Minibinder variants against a Micrococcaceae 3-hydroxyacyl-CoA dehydrogenase

Target sequence, possibly a single domain of the enzyme: MRALARTIAQAAVEVLAGTRPVQQLSRTLDPGCLAALQHRAALTRAHAASVQGGQSRLHRSPMVRSVHLCAVTDGVYEASLVVSEELRSRAVAMRLEGNNGAWKVTALEIG

Starting binder, 82 residues: MNLPTFFIRLRGSLRVILYDEDEDKTLVLALRKIDENGKVVAEVKKISSDVDNEEEYLEIAIEEAPPYIREALERFKRRLSQ

Predicted structure:
Amino acid sequence: MRALARTIAQAAVEVLAGTRPVQQLSRTLDPGCLAALQHRAALTRAHAASVQGGQSRLHRSPMVRSVHLCAVTDGVYEASLVVSEELRSRAVAMRLEGNNGAWKVTALEIG
Amino acid sequence: MNLPTFFIRLRGSLRVILYDEDEDKTLVLALRKIDENGKVVAEVKKISSDVDNEEEYLEIAIEEAPPYIREALERFKRRLSQ
Repeated sequence: MRALARTIAQAAVEVLAGTRPVQQLSRTLDPGCLAALQHRAALTRAHAASVQGGQSRLHRSPMVRSVHLCAVTDGVYEASLVVSEELRSRAVAMRLEGNNGAWKVTALEIG
Repeated sequence: MNLPTFFIRLRGSLRVILYDEDEDKTLVLALRKIDENGKVVAEVKKISSDVDNEEEYLEIAIEEAPPYIREALERFKRRLSQ
């Protein structure tokens, strides 16, 4: 479960950074989470274009620094993570629900 | 030392994440707001901790917290000390 939460958090931050297409999360995030992430990524991209003028600066893959899980009930976990980027860290929180051996993110918040 | 404190809401639970970058250690708290009279009363529970000095981390979080969260964190800190 930690590895899944870590992978999702890193991928979600990469979507916001513009380095990962949101559709790579379509099998993991429920449709509401996916749509919300896509919408936020579009707003982030529009803001970045208005501020910097477009010269991409050096990447850096976000790195998940800490992963903390809480079992809420049978088949439900909540995760709290810290993800570092080049200039800042940000928190990620998610709810993971298991069904038929598959896990889906049903709530996702990125600070 | 830089000790970022994060306040992030997930589904009606507010999480306070205190991350020590130098030690790579974290304290995670959950706050629930429950009030029989409609007043926000945050109950603080420790979700996870790998820090040695939780009280020191809480002092930093209290300084950064909004007023209503601050009161709940102060109560929690008092329960940790003797």

The site lay on the target's beta strands. Binder F6, I8 and L10, on strand 1, covered a patch around target A91 and A93. On strand 2, binder R15 met target E78 and S80, while strands 3 and 4 rested against target H68. All structures and binding effects described here were computed, and none was measured.

1. The predicted outcome of F6W/I8V/D22E was a loss of binding. Binder F6 had lain against target V82 and S89 to A91, and binder I8 against target A91 to A93, E109 and I110. Binder D22, in a loop, had no lasting contact. The variant could not be placed reliably. Valine may have underfilled the space at position 8, but the mutations were not separated.

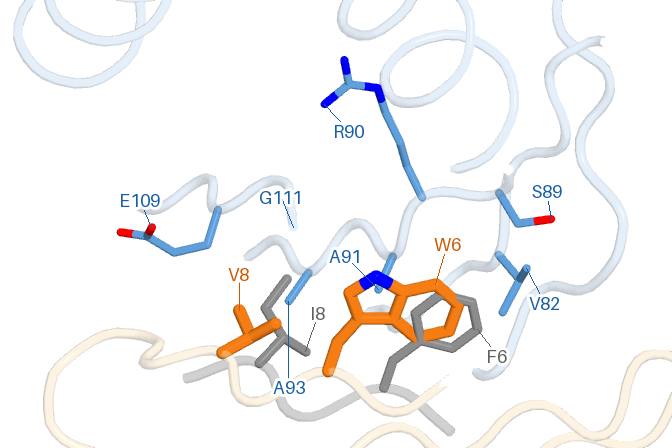
I8V and F6W, with old side chains in gray, new ones in orange and target residues, including S89, A91 and A93, in blue. These views use one predicted model apiece and draw its polar contacts as dashes; the text counts only contacts that most of the models share.

2. L10H/R15K/E21D sharply lowered predicted affinity. Binder L10 had touched target E78, A93, M94 and A107, while binder R15 formed a salt bridge to target E78 and a hydrogen bond to S80. The binder's loop residue E21 had no stable partner. No dependable complex emerged, though polar histidine plausibly suited the leucine's patch poorly.

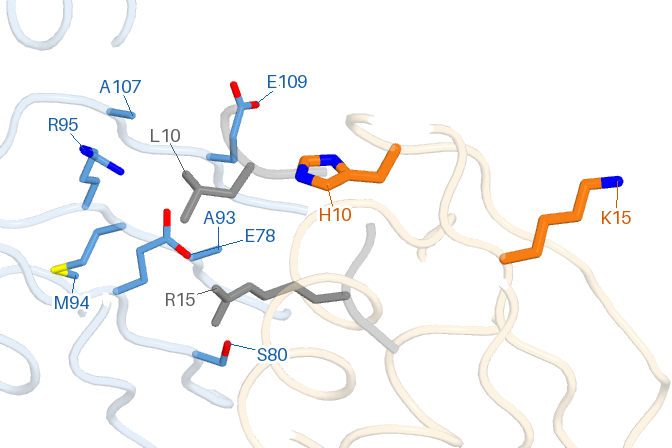
L10H and R15K, overlaid on the earlier pose, near target E78, S80 and A93.

3. Against the best design so far, K45P was predicted to give a poorer binder. Binder K45, on strand 4, had no regular contact with the target, yet the variant's placement became uncertain. Proline lacks a backbone amide hydrogen and may have disrupted the strand.

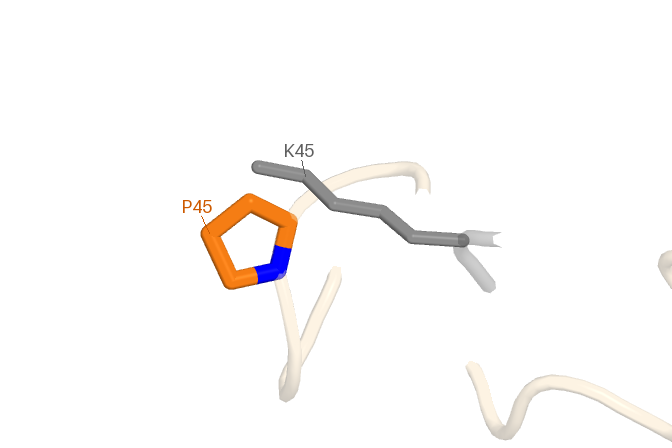
K45P, overlaid on the earlier pose, with no target residue near enough to draw.

4. Computed affinity following R9H/L10Q/V28Q turned out much lower. Binder R9, on strand 1, had only grazed target E109, whereas binder V28, on strand 3, had rested on target H68 and S80. Making both L10 and V28 polar probably cost nonpolar packing, but there was no trustworthy structure to show it.

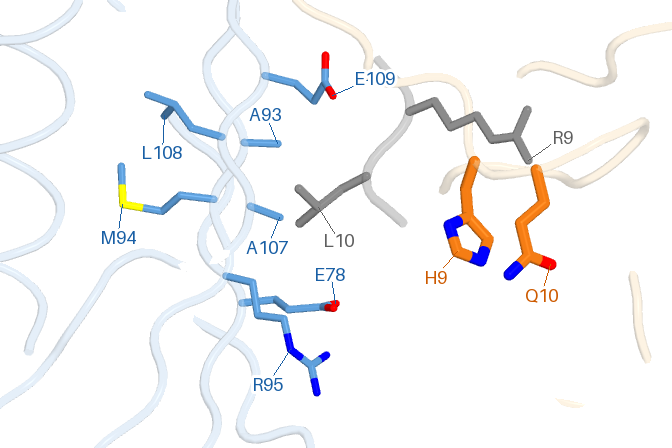
L10Q and R9H, overlaid on the earlier pose, near target A93, A107 and E109.

5. Under L10F/R15K/D24Q, modelled affinity hardly moved. Binder F10 kept leucine's partners and added target R95 and E109. Binder K15 preserved the links to target E78 and S80 and reached A93, which binder I8 no longer touched. On strand 3, D24Q removed a marginal contact with target R65, and elsewhere binder R11 gained a salt bridge to target E78. The extra contacts brought no clear benefit, and the starting design was retained.

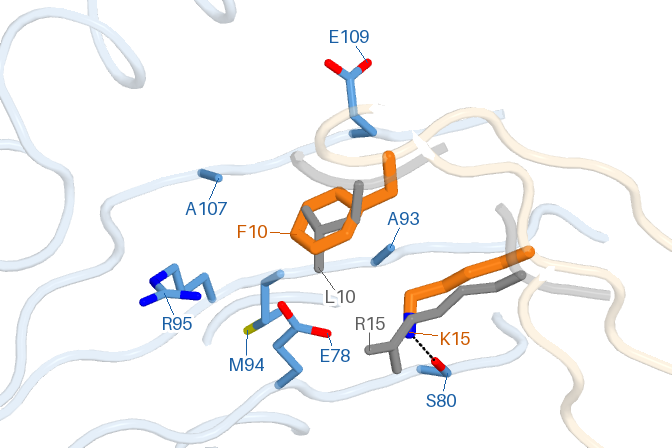
L10F and R15K beside target E78, S80, A93 and R95.

6. For I8F, the predicted verdict was an improved binder. The ring kept all of isoleucine's partners and extended to target G111, suggesting that it filled this surface more completely. Binder F6 gained target G111 and lost S89, binder I17 reached target A91, and binder R11 formed a salt bridge with target E97. I8F was carried forward.

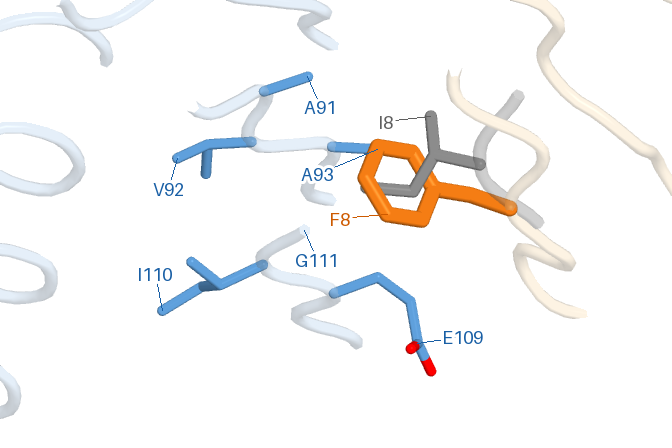
I8F among target A91 to A93 and E109 to G111.

7. The computed outcome of F6W/G12D/Y68R was a gain in binding. Binder W6 stayed on target R90 and A91 and traded G111 for S89, which binder E21 stopped packing against. Binder positions 12, in a loop, and 68, in helix 2, had no persistent contacts before or after. The larger ring was therefore the likeliest cause, although it was never tested alone. All three mutations were kept.

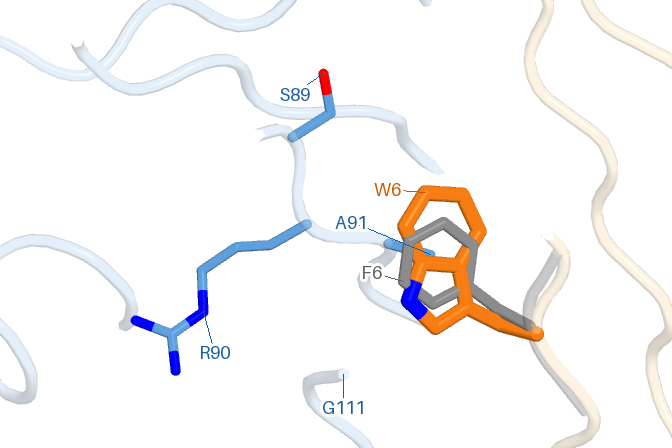
F6W beside target S89, R90, A91 and G111.

8. W6Y/Y19I/T26Y greatly reduced predicted affinity. Binder W6 and Y19, on strands 1 and 2, had together covered target V82 and S89 to A91, and binder T26, on strand 3, had touched target H68. Smaller side chains at the first two positions or crowding at the third could have been responsible, but the bound arrangement remained unresolved.

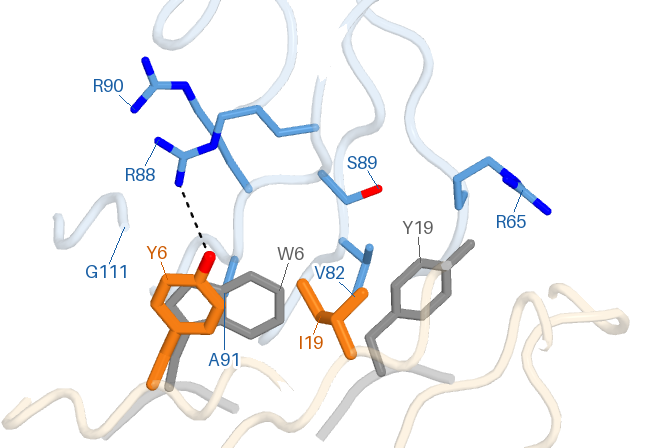
W6Y and Y19I near target V82, S89, R90 and A91.

9. Against the best design so far, T26V was predicted to leave binding about the same. Valine, similar in shape to threonine, maintained the contact with target H68, so the hydroxyl appeared dispensable. The mutation was not kept.

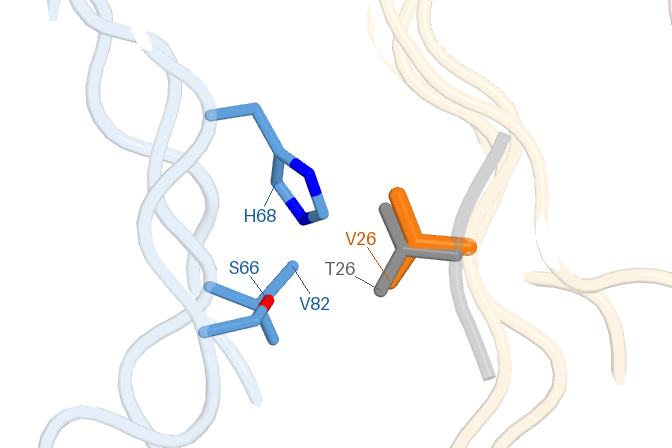
T26V beside target S66, H68 and V82.

10. Modelled affinity following F8Y turned out lower. Binder Y8 retained every packing partner of phenylalanine and added hydrogen bonds to the backbone of target A91 and G111, so the contacts alone did not explain the loss. Stripping water from the hydroxyl may have cost more than those bonds returned.

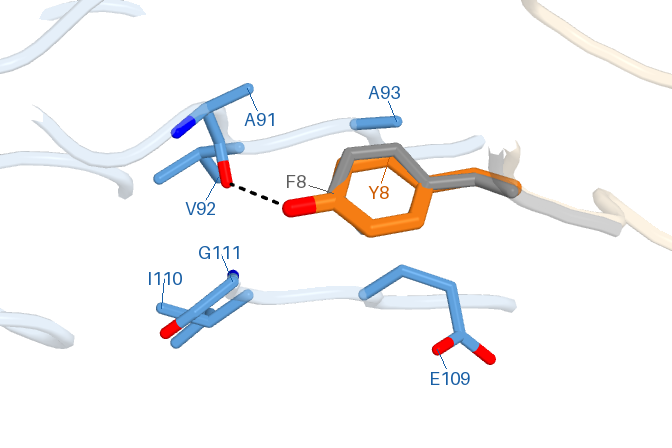
F8Y among target A91, V92, I110 and G111.

11. Under W6F/S13N/I47H, predicted affinity fell steeply. Binder S13, on strand 2, had brushed target E78, and binder I47, on strand 4, had leaned on target C70. The variant shrank the ring at position 6 and made position 47 more polar. Either could have mattered, but without a credible complex the cause stayed open.

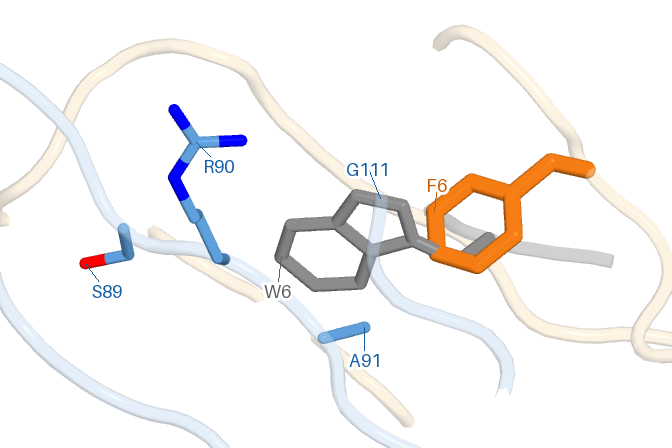
W6F near target S89, R90, A91 and G111.

12. For I47V, the computed verdict was a roughly equivalent binder. The shorter side chain only skimmed target L69 and C70, suggesting that close packing on C70 contributed little. The binder kept I47.

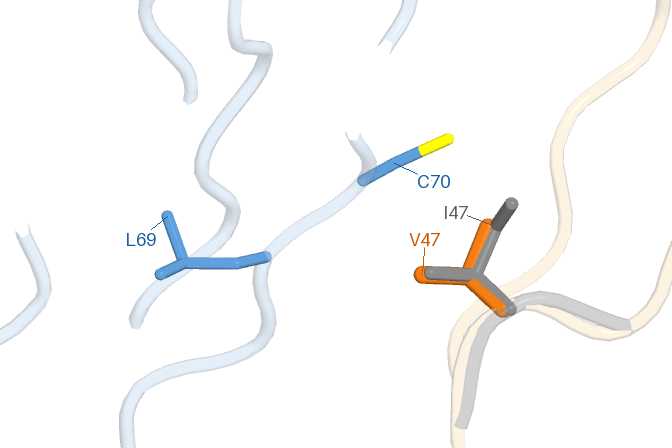
I47V beside target L69 and C70.

13. The predicted outcome of R15H/E59Q was stronger binding. Binder H15 replaced arginine's salt bridge to target E78 with a hydrogen bond and packing, and still bonded to target S80. Binder I47 also gained contact with target H68. Binder position 59, in helix 1, had no settled contact in either form, so a better fit of the compact histidine was the more likely explanation, though unproven. Both mutations were carried forward.

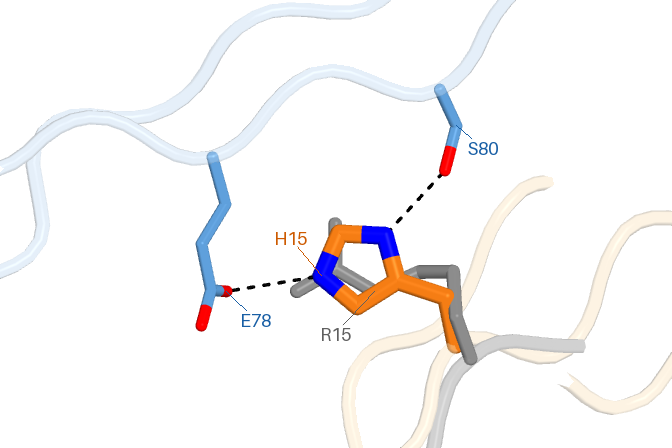
R15H beside target E78 and S80.

14. W6F/F8H/A30I lowered computed affinity. Binder F6 exchanged target S89 for G111, while binder H8 fell short of G111. On strand 3, binder I30 made a new contact with target C70, and binder V28 lost target S80. Further gains, including a hydrogen bond from binder E21 to the backbone of target S89, did not compensate. The smaller rings on strand 1 were a plausible cause.

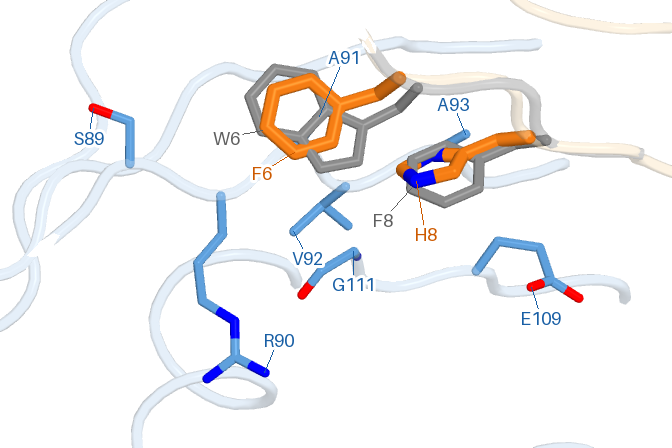
F8H and W6F near target S89, A91, A93 and G111.

15. Against the best design so far, L10Q/D12T/V28F was predicted to give a far poorer binder. Binder Q10 made only glancing contact with the patch that leucine had covered, and binder position 12 remained at the fringe of target R95. Binder F28 added target S66 and L81 to valine's partners, while binder T26 lost target H68. Weakened packing at position 10 would also fit variant 4, although both variants changed V28 too.

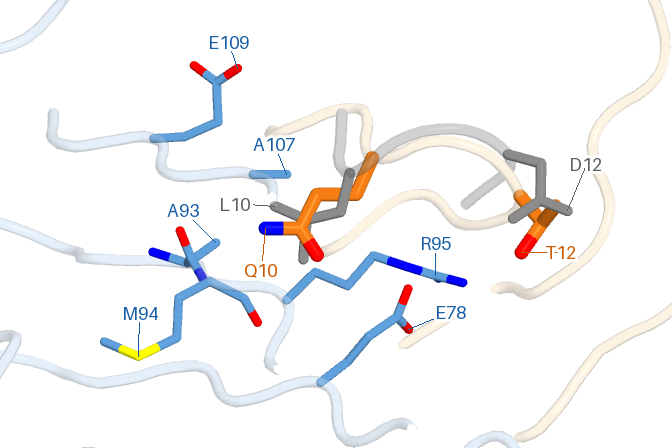
L10Q and D12T near target E78, A93, R95 and A107.

16. Modelled affinity following L3I/D52E turned out essentially unchanged. Both were conservative mutations in binder loops that made no sustained contact with the target before or after. Neither was kept.

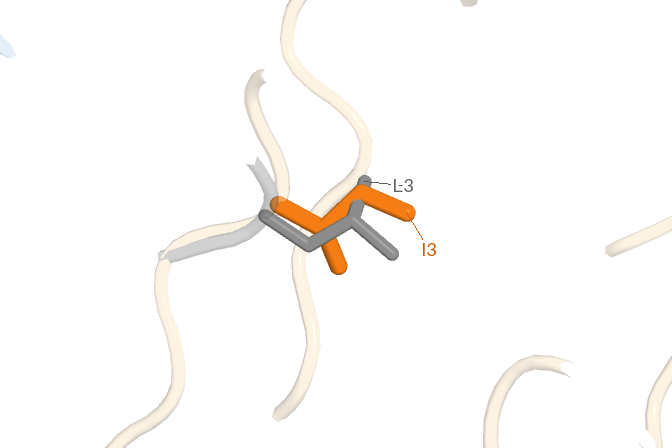
L3I, with no target residue close enough to draw.

17. Under L10Y/E21R/D24A, predicted affinity dropped markedly. In the best design so far, binder E21 hydrogen-bonded to target S89, and binder D24 formed a salt bridge with target R65. The variant removed both acids and introduced a hydroxyl where leucine had met target A93, M94 and A107. Any of these could have hurt, and no convincing binding mode was found.

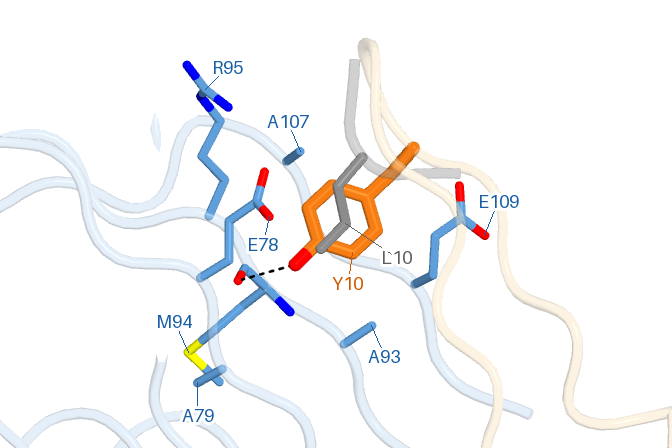
L10Y near target E78, A93, M94 and A107.

The best design overall was variant 13, which carried F6W/I8F/G12D/R15H/E59Q/Y68R. It was predicted to bind far better than the start, with a confidently modelled interface.

Final binder: MNLPTWFFRLRDSLHVILYDEDEDKTLVLALRKIDENGKVVAEVKKISSDVDNEEEYLQIAIEEAPPRIREALERFKRRLSQ

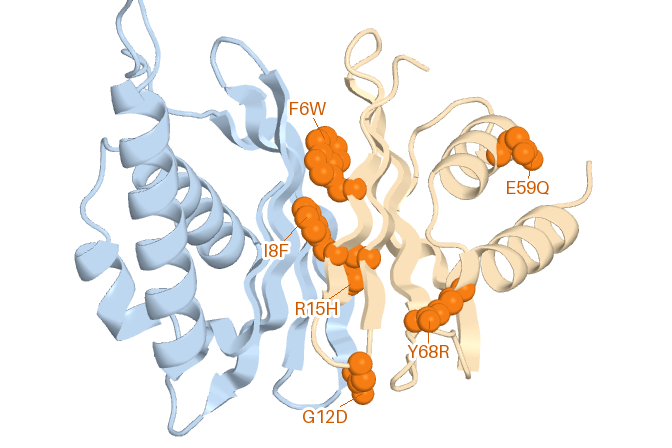
The whole final complex, with the target in pale blue, the binder in pale orange and side chains that differ from the start as orange spheres.

The predictions favored a row of large hydrophobic side chains on binder strand 1, spread over the target surface around A91 and A93. The clearest evidence was at binder position 8, where phenylalanine beat both isoleucine and tyrosine in single mutations. Tryptophan was favored at position 6, and position 10 accepted leucine or phenylalanine, although both conclusions rested on combined mutations.

Beside that row, target E78 and S80 suited a hydrogen-bonding side chain at binder position 15, histidine in the best design. Binder T26, V28, I47 and S48 covered target H68, with valine tolerated at 26 and 47, while binder I17 and Y19 covered target S80, V82, S89 and A91. Salt bridges joined binder R11, D24 and R32 to target E97, R65 and E78, respectively, though none was tested alone. The predictions argued against proline at binder position 45 and against polar groups at positions 8 and 10, even where tyrosine at 8 offered extra hydrogen bonds.